A phenylalanine on a β-strand marks this site on lipoate--protein ligase from an Altiarchaeota archaeon, with a histidine, a valine and a lysine among its neighbours. The binder is a nanobody (VHH). Every judgement of binding here rests on scoring the interfaces of computed structures, and none on measurement.

Target sequence: MELHEVDHKVPNGKLIRIKAALMGNSIQQITITGDFFLHPEERIVELERVLVGYEVDERKITSITNRILSGTTMVGISSNELTKAIMKLRSI

Starting nanobody sequence: DVQLVESGGGLVQPGGSLRLSCAASESILSLKYVAWYRQGPGEQRELVAVILGSGFTYYADSVKGRFTISRDNAKNMVYLLMSNLRPEDTAVYYCNRSSRGPWGQGTQVTVSS

Folding the sequences together gives this model.
Amino acid sequence: MELHEVDHKVPNGKLIRIKAALMGNSIQQITITGDFFLHPEERIVELERVLVGYEVDERKITSITNRILSGTTMVGISSNELTKAIMKLRSI
Amino acid sequence: DVQLVESGGGLVQPGGSLRLSCAASESILSLKYVAWYRQGPGEQRELVAVILGSGFTYYADSVKGRFTISRDNAKNMVYLLMSNLRPEDTAVYYCNRSSRGPWGQGTQVTVSS
């Protein structure tokens, strides 16, 4: 199991940091932090939980992120930027 | 670690103004954001305004154009200037660095003739 930390700079925003444990390309644990506001905050925790067991695949990550964060208030971040940040975990 | 305390509430007439204060126990430079919430009688707590460490701000549609959030880093204060107040703005107002709590006592704002 490999530990990864990636940083993603949001245009006109701040840093998103992804810390993840991967087994191959499969997410075993992921933590999403950064200088952003997301309400309700529980949606980030839900996203972190739901992503466990998925491979870092753009189509799947995009679909999950959009679904879980639908209807949230986001400042300094977007579903698209969050997906880009998560996709930096891809080991090819 | 950082405690936030609300103050500045009171009774005000419709159309009036009021400035709420959010005092931090330590430097606010370490906070990713500070947000104001409010809870009216029998209602769920709702987001009102946010200021990020970067200075970026957000306002709920219901208060946009009437409320202004700001910060004073030297005084470790975040403010909510409320103008053109309406009876529906009546609520207990809270400032917080997290939408999950813990919540302070809040400060009551009552807009009434």

Residues are numbered sequentially along each chain, not by an antibody scheme. Each candidate is built from and compared with the baseline, the best design so far. The starting nanobody has no reliable pose on the target, so its contacts cannot be assigned.

The first candidate, V50Y+L52N, exchanges two aliphatic residues in CDR2 of the binder for an aromatic ring and a small amide. It ranks worse than the baseline. The pose remains unresolved, and the effects of the two replacements cannot be separated.

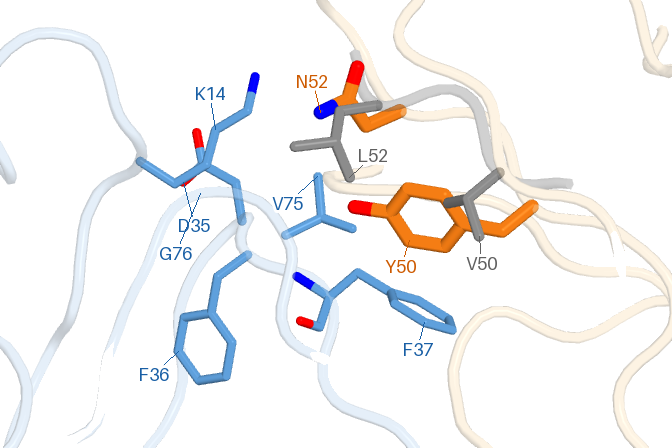
V50Y+L52N, with old side chains in gray, new ones in orange and target residues, including Lys14, Phe37 and Val75, in blue. Throughout, dashed lines are the polar contacts of just the one model drawn; only those that persist from model to model count as bonds in the text.

S54W puts a bulky indole in place of a CDR2 serine whose contacts are unknown. Predicted affinity falls. The nanobody still has no dependable placement, so no contact explains the drop.

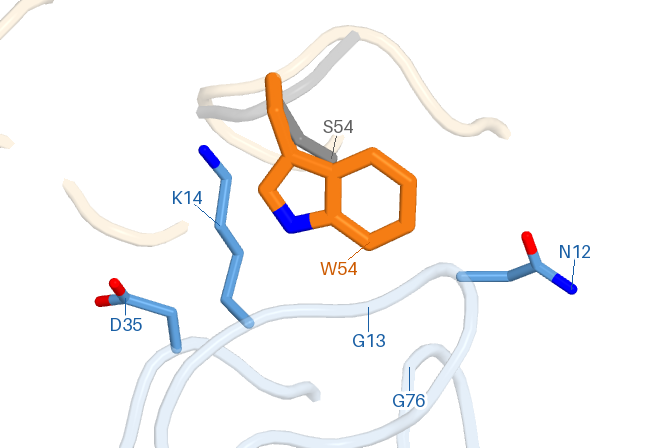
S54W with target residues Asn12, Gly13, Lys14, Asp35 and Gly76.

S99Q lengthens a CDR3 serine, also without assigned contacts, into a glutamine. The modelled interaction gets stronger, and this candidate becomes the baseline. A well-defined pose appears, in which Gln99 lies against target Phe37, His39 and Glu41 and hydrogen-bonds to His39 and to the backbone of Leu38 and Glu41. Its amide, both a donor and an acceptor, probably reaches polar groups that serine is too short to meet.

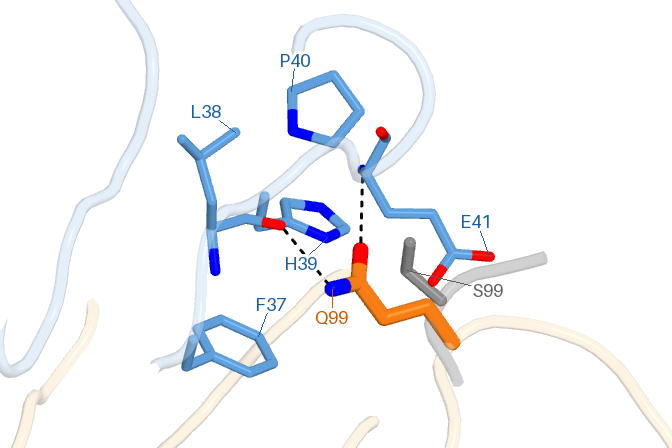
S99Q beside the target segment from Phe37 to Glu41.

Q99T trades that glutamine, with its packing and hydrogen bonds, for a short, branched alcohol. The candidate is inferior by the score. The pose becomes uncertain again, suggesting that polarity without reach is insufficient here.

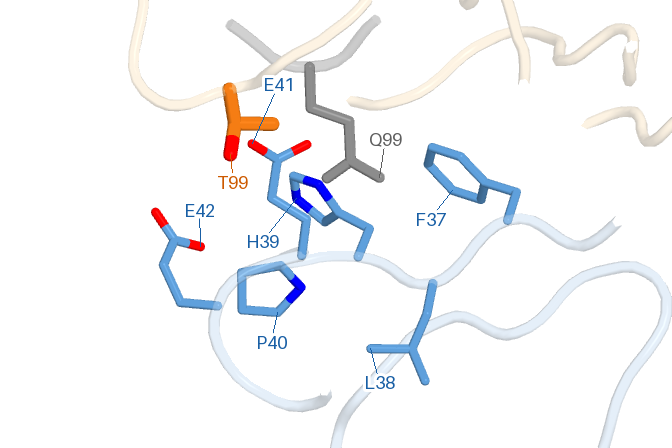
Q99T beside the target segment from Phe37 to Glu42.

T57N alters a CDR2 threonine that only grazes target Val75. The ranking is essentially unchanged, and Thr57 stays. Asparagine makes the same marginal contact, as might be expected at the edge of an interface.

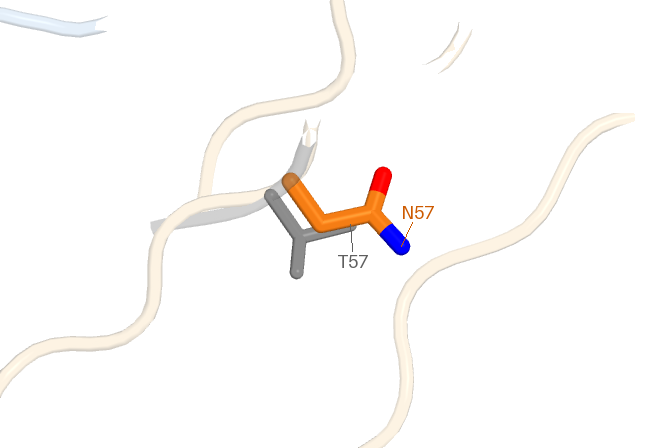
T57N, with no target residue near enough to be drawn.

F56Y adds a hydroxyl to a CDR2 ring that rests on target Asn12 and Gly76. Predicted affinity holds about level, so the baseline is kept. The tyrosine meets Val75 and Gly76, apparently exchanging one contact for another of similar worth.

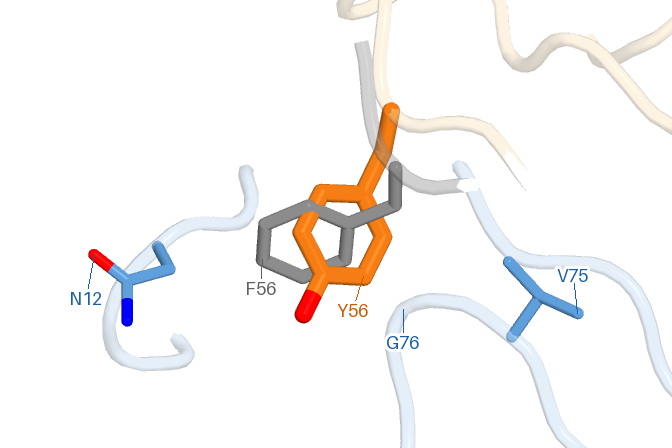
F56Y with target residues Asn12, Val75 and Gly76.

V50G removes the CDR2 side chain that sits against target Phe37. The candidate ranks far worse and has no trustworthy pose. Glycine likely leaves a gap beside the aromatic ring and may also loosen the binder's backbone.

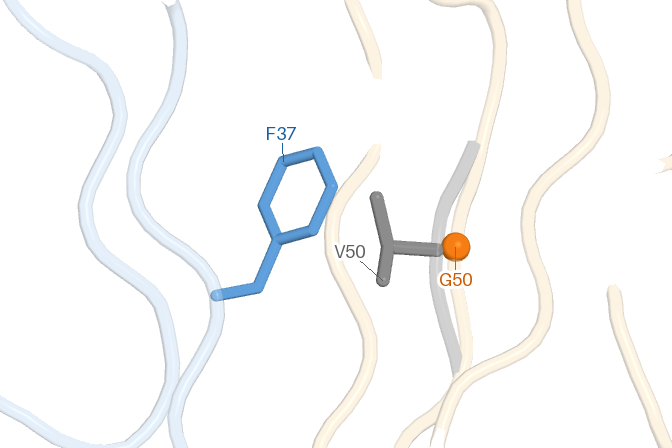
V50G, overlaid on the baseline pose, with target Phe37.

L52W enlarges a CDR2 leucine in contact with target Val75. This is predicted to diminish binding sharply. No clear placement survives, perhaps because the rigid indole cannot fit the space that leucine occupies.

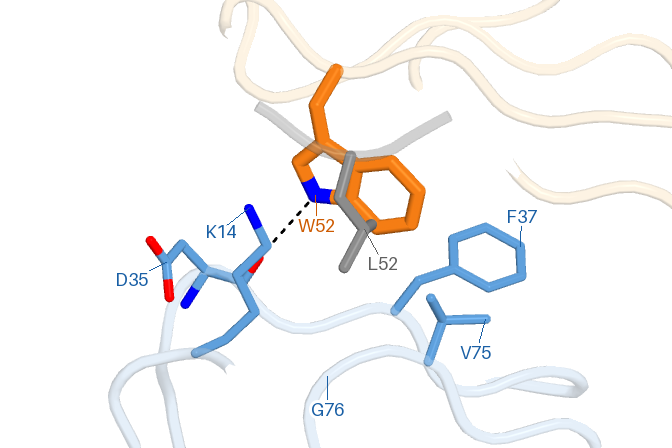
L52W with target residues Lys14, Asp35, Phe37, Val75 and Gly76.

Y58L replaces a CDR2 tyrosine lying across target Thr73 and Val75. The modelled interaction gets much weaker. With the pose no longer defined, one can only infer that branched leucine is a poor stand-in for the flat ring.

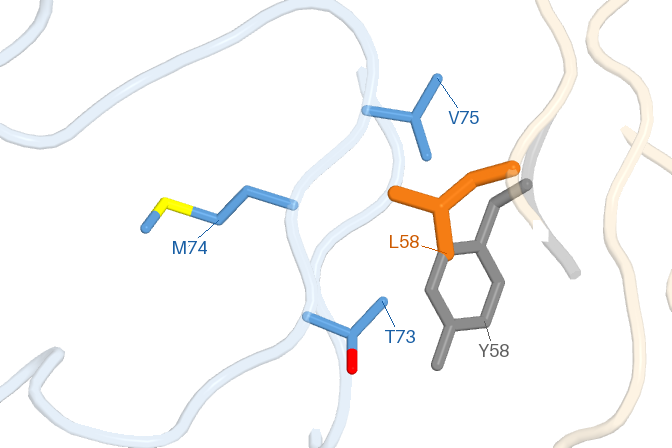
Y58L with target residues Thr73, Met74 and Val75.

V50M swaps the valine against target Phe37 for a longer, flexible hydrophobic residue. The candidate ranks worse. Met50 touches both Phe37 and Val75, but binder Phe56 loses its packing against target Gly76. The extra length may push neighbouring parts of CDR2 out of position.

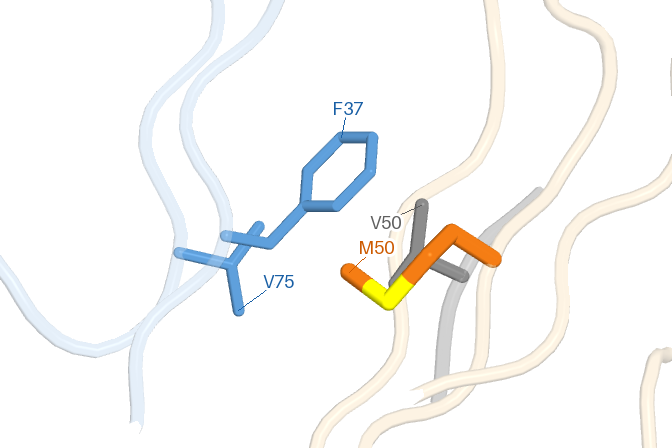
V50M with target residues Phe37 and Val75.

Y33L changes a CDR1 tyrosine that also leans on target Phe37. Predicted affinity falls, and the binder can no longer be placed with confidence. Contact between two aromatic rings plausibly provides a fit that leucine cannot reproduce.

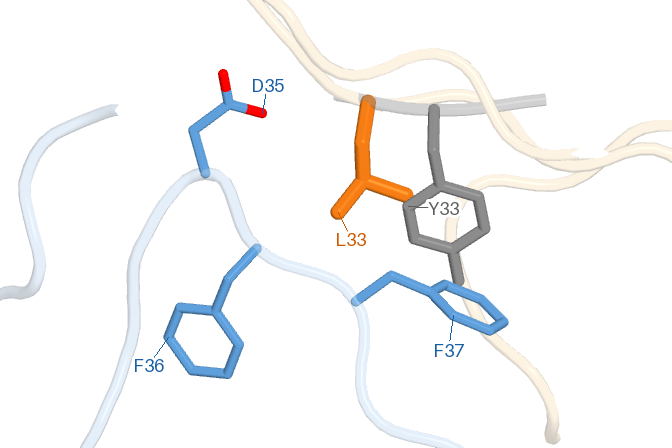
Y33L with target residues Asp35, Phe36 and Phe37.

F56L substitutes a smaller aliphatic group for the ring resting on target Asn12 and Gly76. By the score this candidate is superior, and Leu56 joins Gln99 in the baseline. The leucine only brushes Val75 and Gly76, so the contacts do not explain the gain, although a smaller residue may be easier to accommodate.

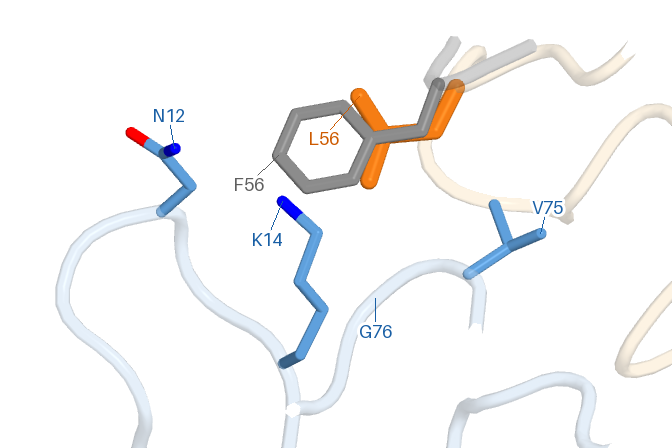
F56L with target residues Asn12, Lys14, Val75 and Gly76.

V50N puts a polar residue of similar size where valine meets target Phe37. Predicted affinity falls steeply, and the pose loses definition. Burying an amide beside a nonpolar ring probably costs hydrogen bonds to water without replacing them.

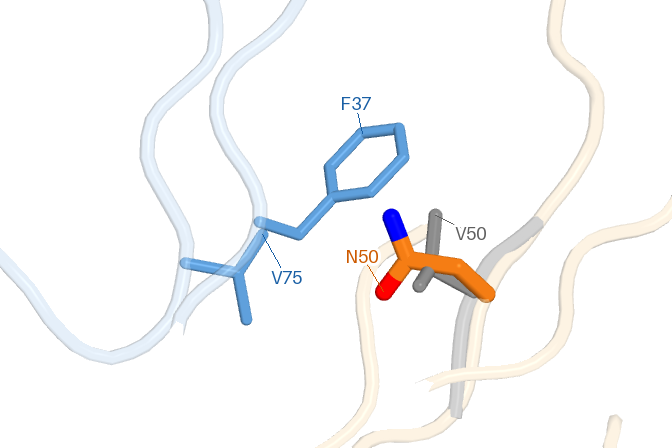
V50N, overlaid on the baseline pose, with target Phe37 and Val75.

S54N changes a CDR2 serine that now lightly touches target Lys14. The replacement is predicted to boost binding and is carried forward. Asn54 packs against Lys14, while binder Leu52 gains contact with that lysine and Leu56 settles onto target Val75. A modest polar extension seems to seat the loop more closely, whereas the much larger tryptophan did not help the starting design.

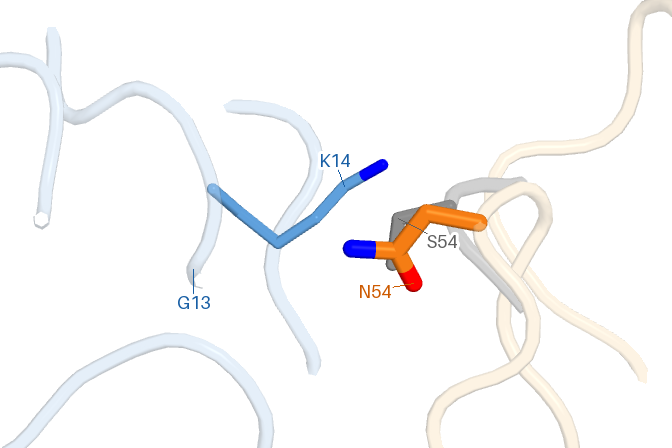
S54N with target residues Gly13 and Lys14.

V50M+Y58T alters both the valine on target Phe37 and the tyrosine on Thr73 and Val75. The pair is far inferior by the score and yields no reliable pose. V50M was unfavourable alone on an earlier baseline, but the share due to threonine is unknown.

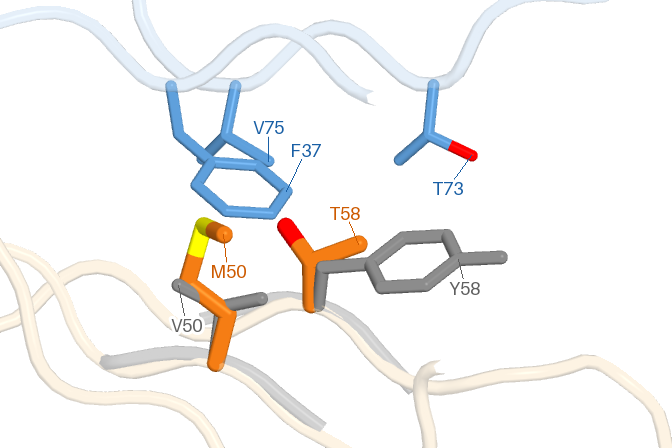
V50M+Y58T, overlaid on the baseline pose, with target Phe37, Thr73 and Val75.

Y58M gives the binder a flexible thioether in place of the ring on target Thr73 and Val75. It ranks far worse. Methionine keeps both partners, so their identity does not account for the loss; a poorer shape match or the cost of ordering a mobile chain might.

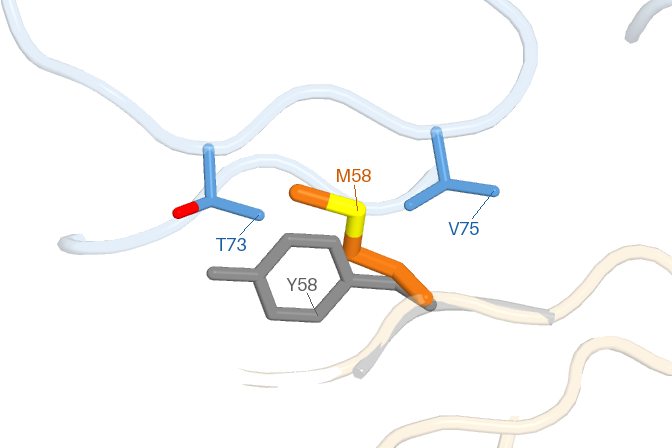
Y58M with target residues Thr73 and Val75.

G53N+Y58G adds a side chain at a CDR2 glycine with no consistent target contact and removes the ring that covers target Thr73 and Val75. Predicted affinity rises, and both replacements enter the baseline. Asn53 hydrogen-bonds to target Lys14, and Gly58 just skims Val75. Elsewhere, binder Leu52 gains packing against Phe37, and binder Lys32 loses its hydrogen bond to the backbone of target Gly34. The new bond may outweigh the lost ring, or removing the side chain may let CDR2 settle in a way that leucine and methionine do not. Neither replacement is tested alone, so the credit belongs to the pair.

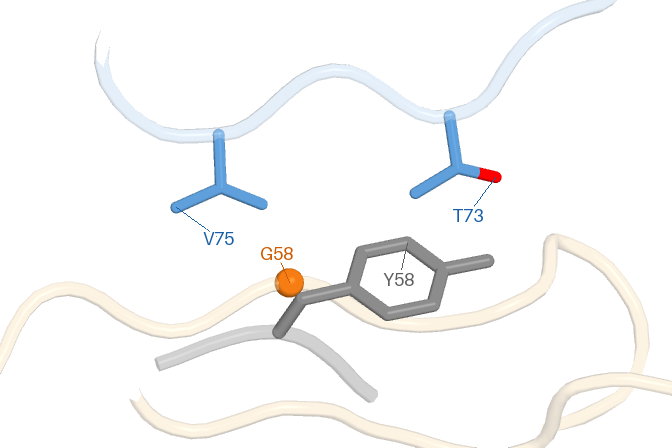
The Y58G replacement of G53N+Y58G, with target Thr73 and Val75.

V50L extends the valine against target Phe37 by one carbon and moves its branch point outward. The modelled interaction becomes far weaker. Like methionine, leucine reaches both Phe37 and Val75, yet the added contact brings no net benefit. The position appears to need valine's compact shape as well as its nonpolar character.

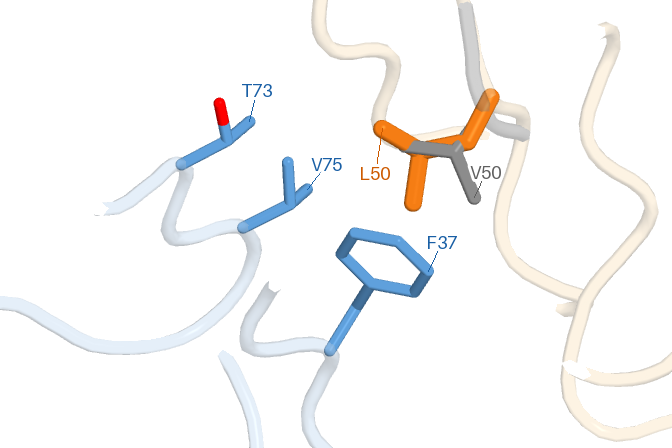
V50L with target residues Phe37, Thr73 and Val75.

The best design overall is G53N+S54N+F56L+Y58G+S99Q. It ranks far better than the starting nanobody and has a confidently predicted interface.

Final nanobody sequence: DVQLVESGGGLVQPGGSLRLSCAASESILSLKYVAWYRQGPGEQRELVAVILNNGLTGYADSVKGRFTISRDNAKNMVYLLMSNLRPEDTAVYYCNRSQRGPWGQGTQVTVSS

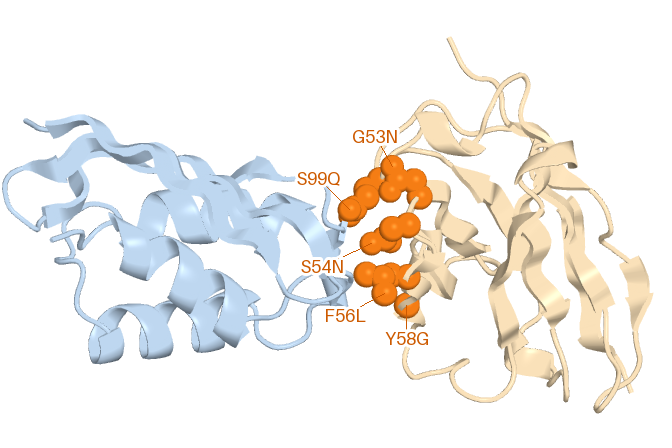
The whole final complex, with the target in pale blue, the binder in pale orange and side chains that differ from the start as orange spheres.

The predictions favour a binder that surrounds target Phe37 with closely fitted hydrophobic groups and places amides at the polar sites on either side. Binder Tyr33, Val50, Leu52 and framework Leu47 all meet that ring. Leu47 also touches target His39 and Thr73, and binder Lys32 lies against Asp35, though neither position is varied. On one side, binder position 99 needs glutamine's reach to bond with target His39 and the nearby backbone. On the other, asparagines at 53 and 54 engage target Lys14, while leucines at 52 and 56 cover Val75. Glycine at 58 is supported only together with Asn53; without that partner, tyrosine is strongly preferred to leucine or methionine.

The changes the predictions disfavour are a short side chain at 99, leucine for the aromatic ring at 33, tryptophan at 52 or 54, and a smaller, larger or more polar residue in place of Val50. Around Phe37, modelled binding appears to depend more on exact fit than on touching additional target residues.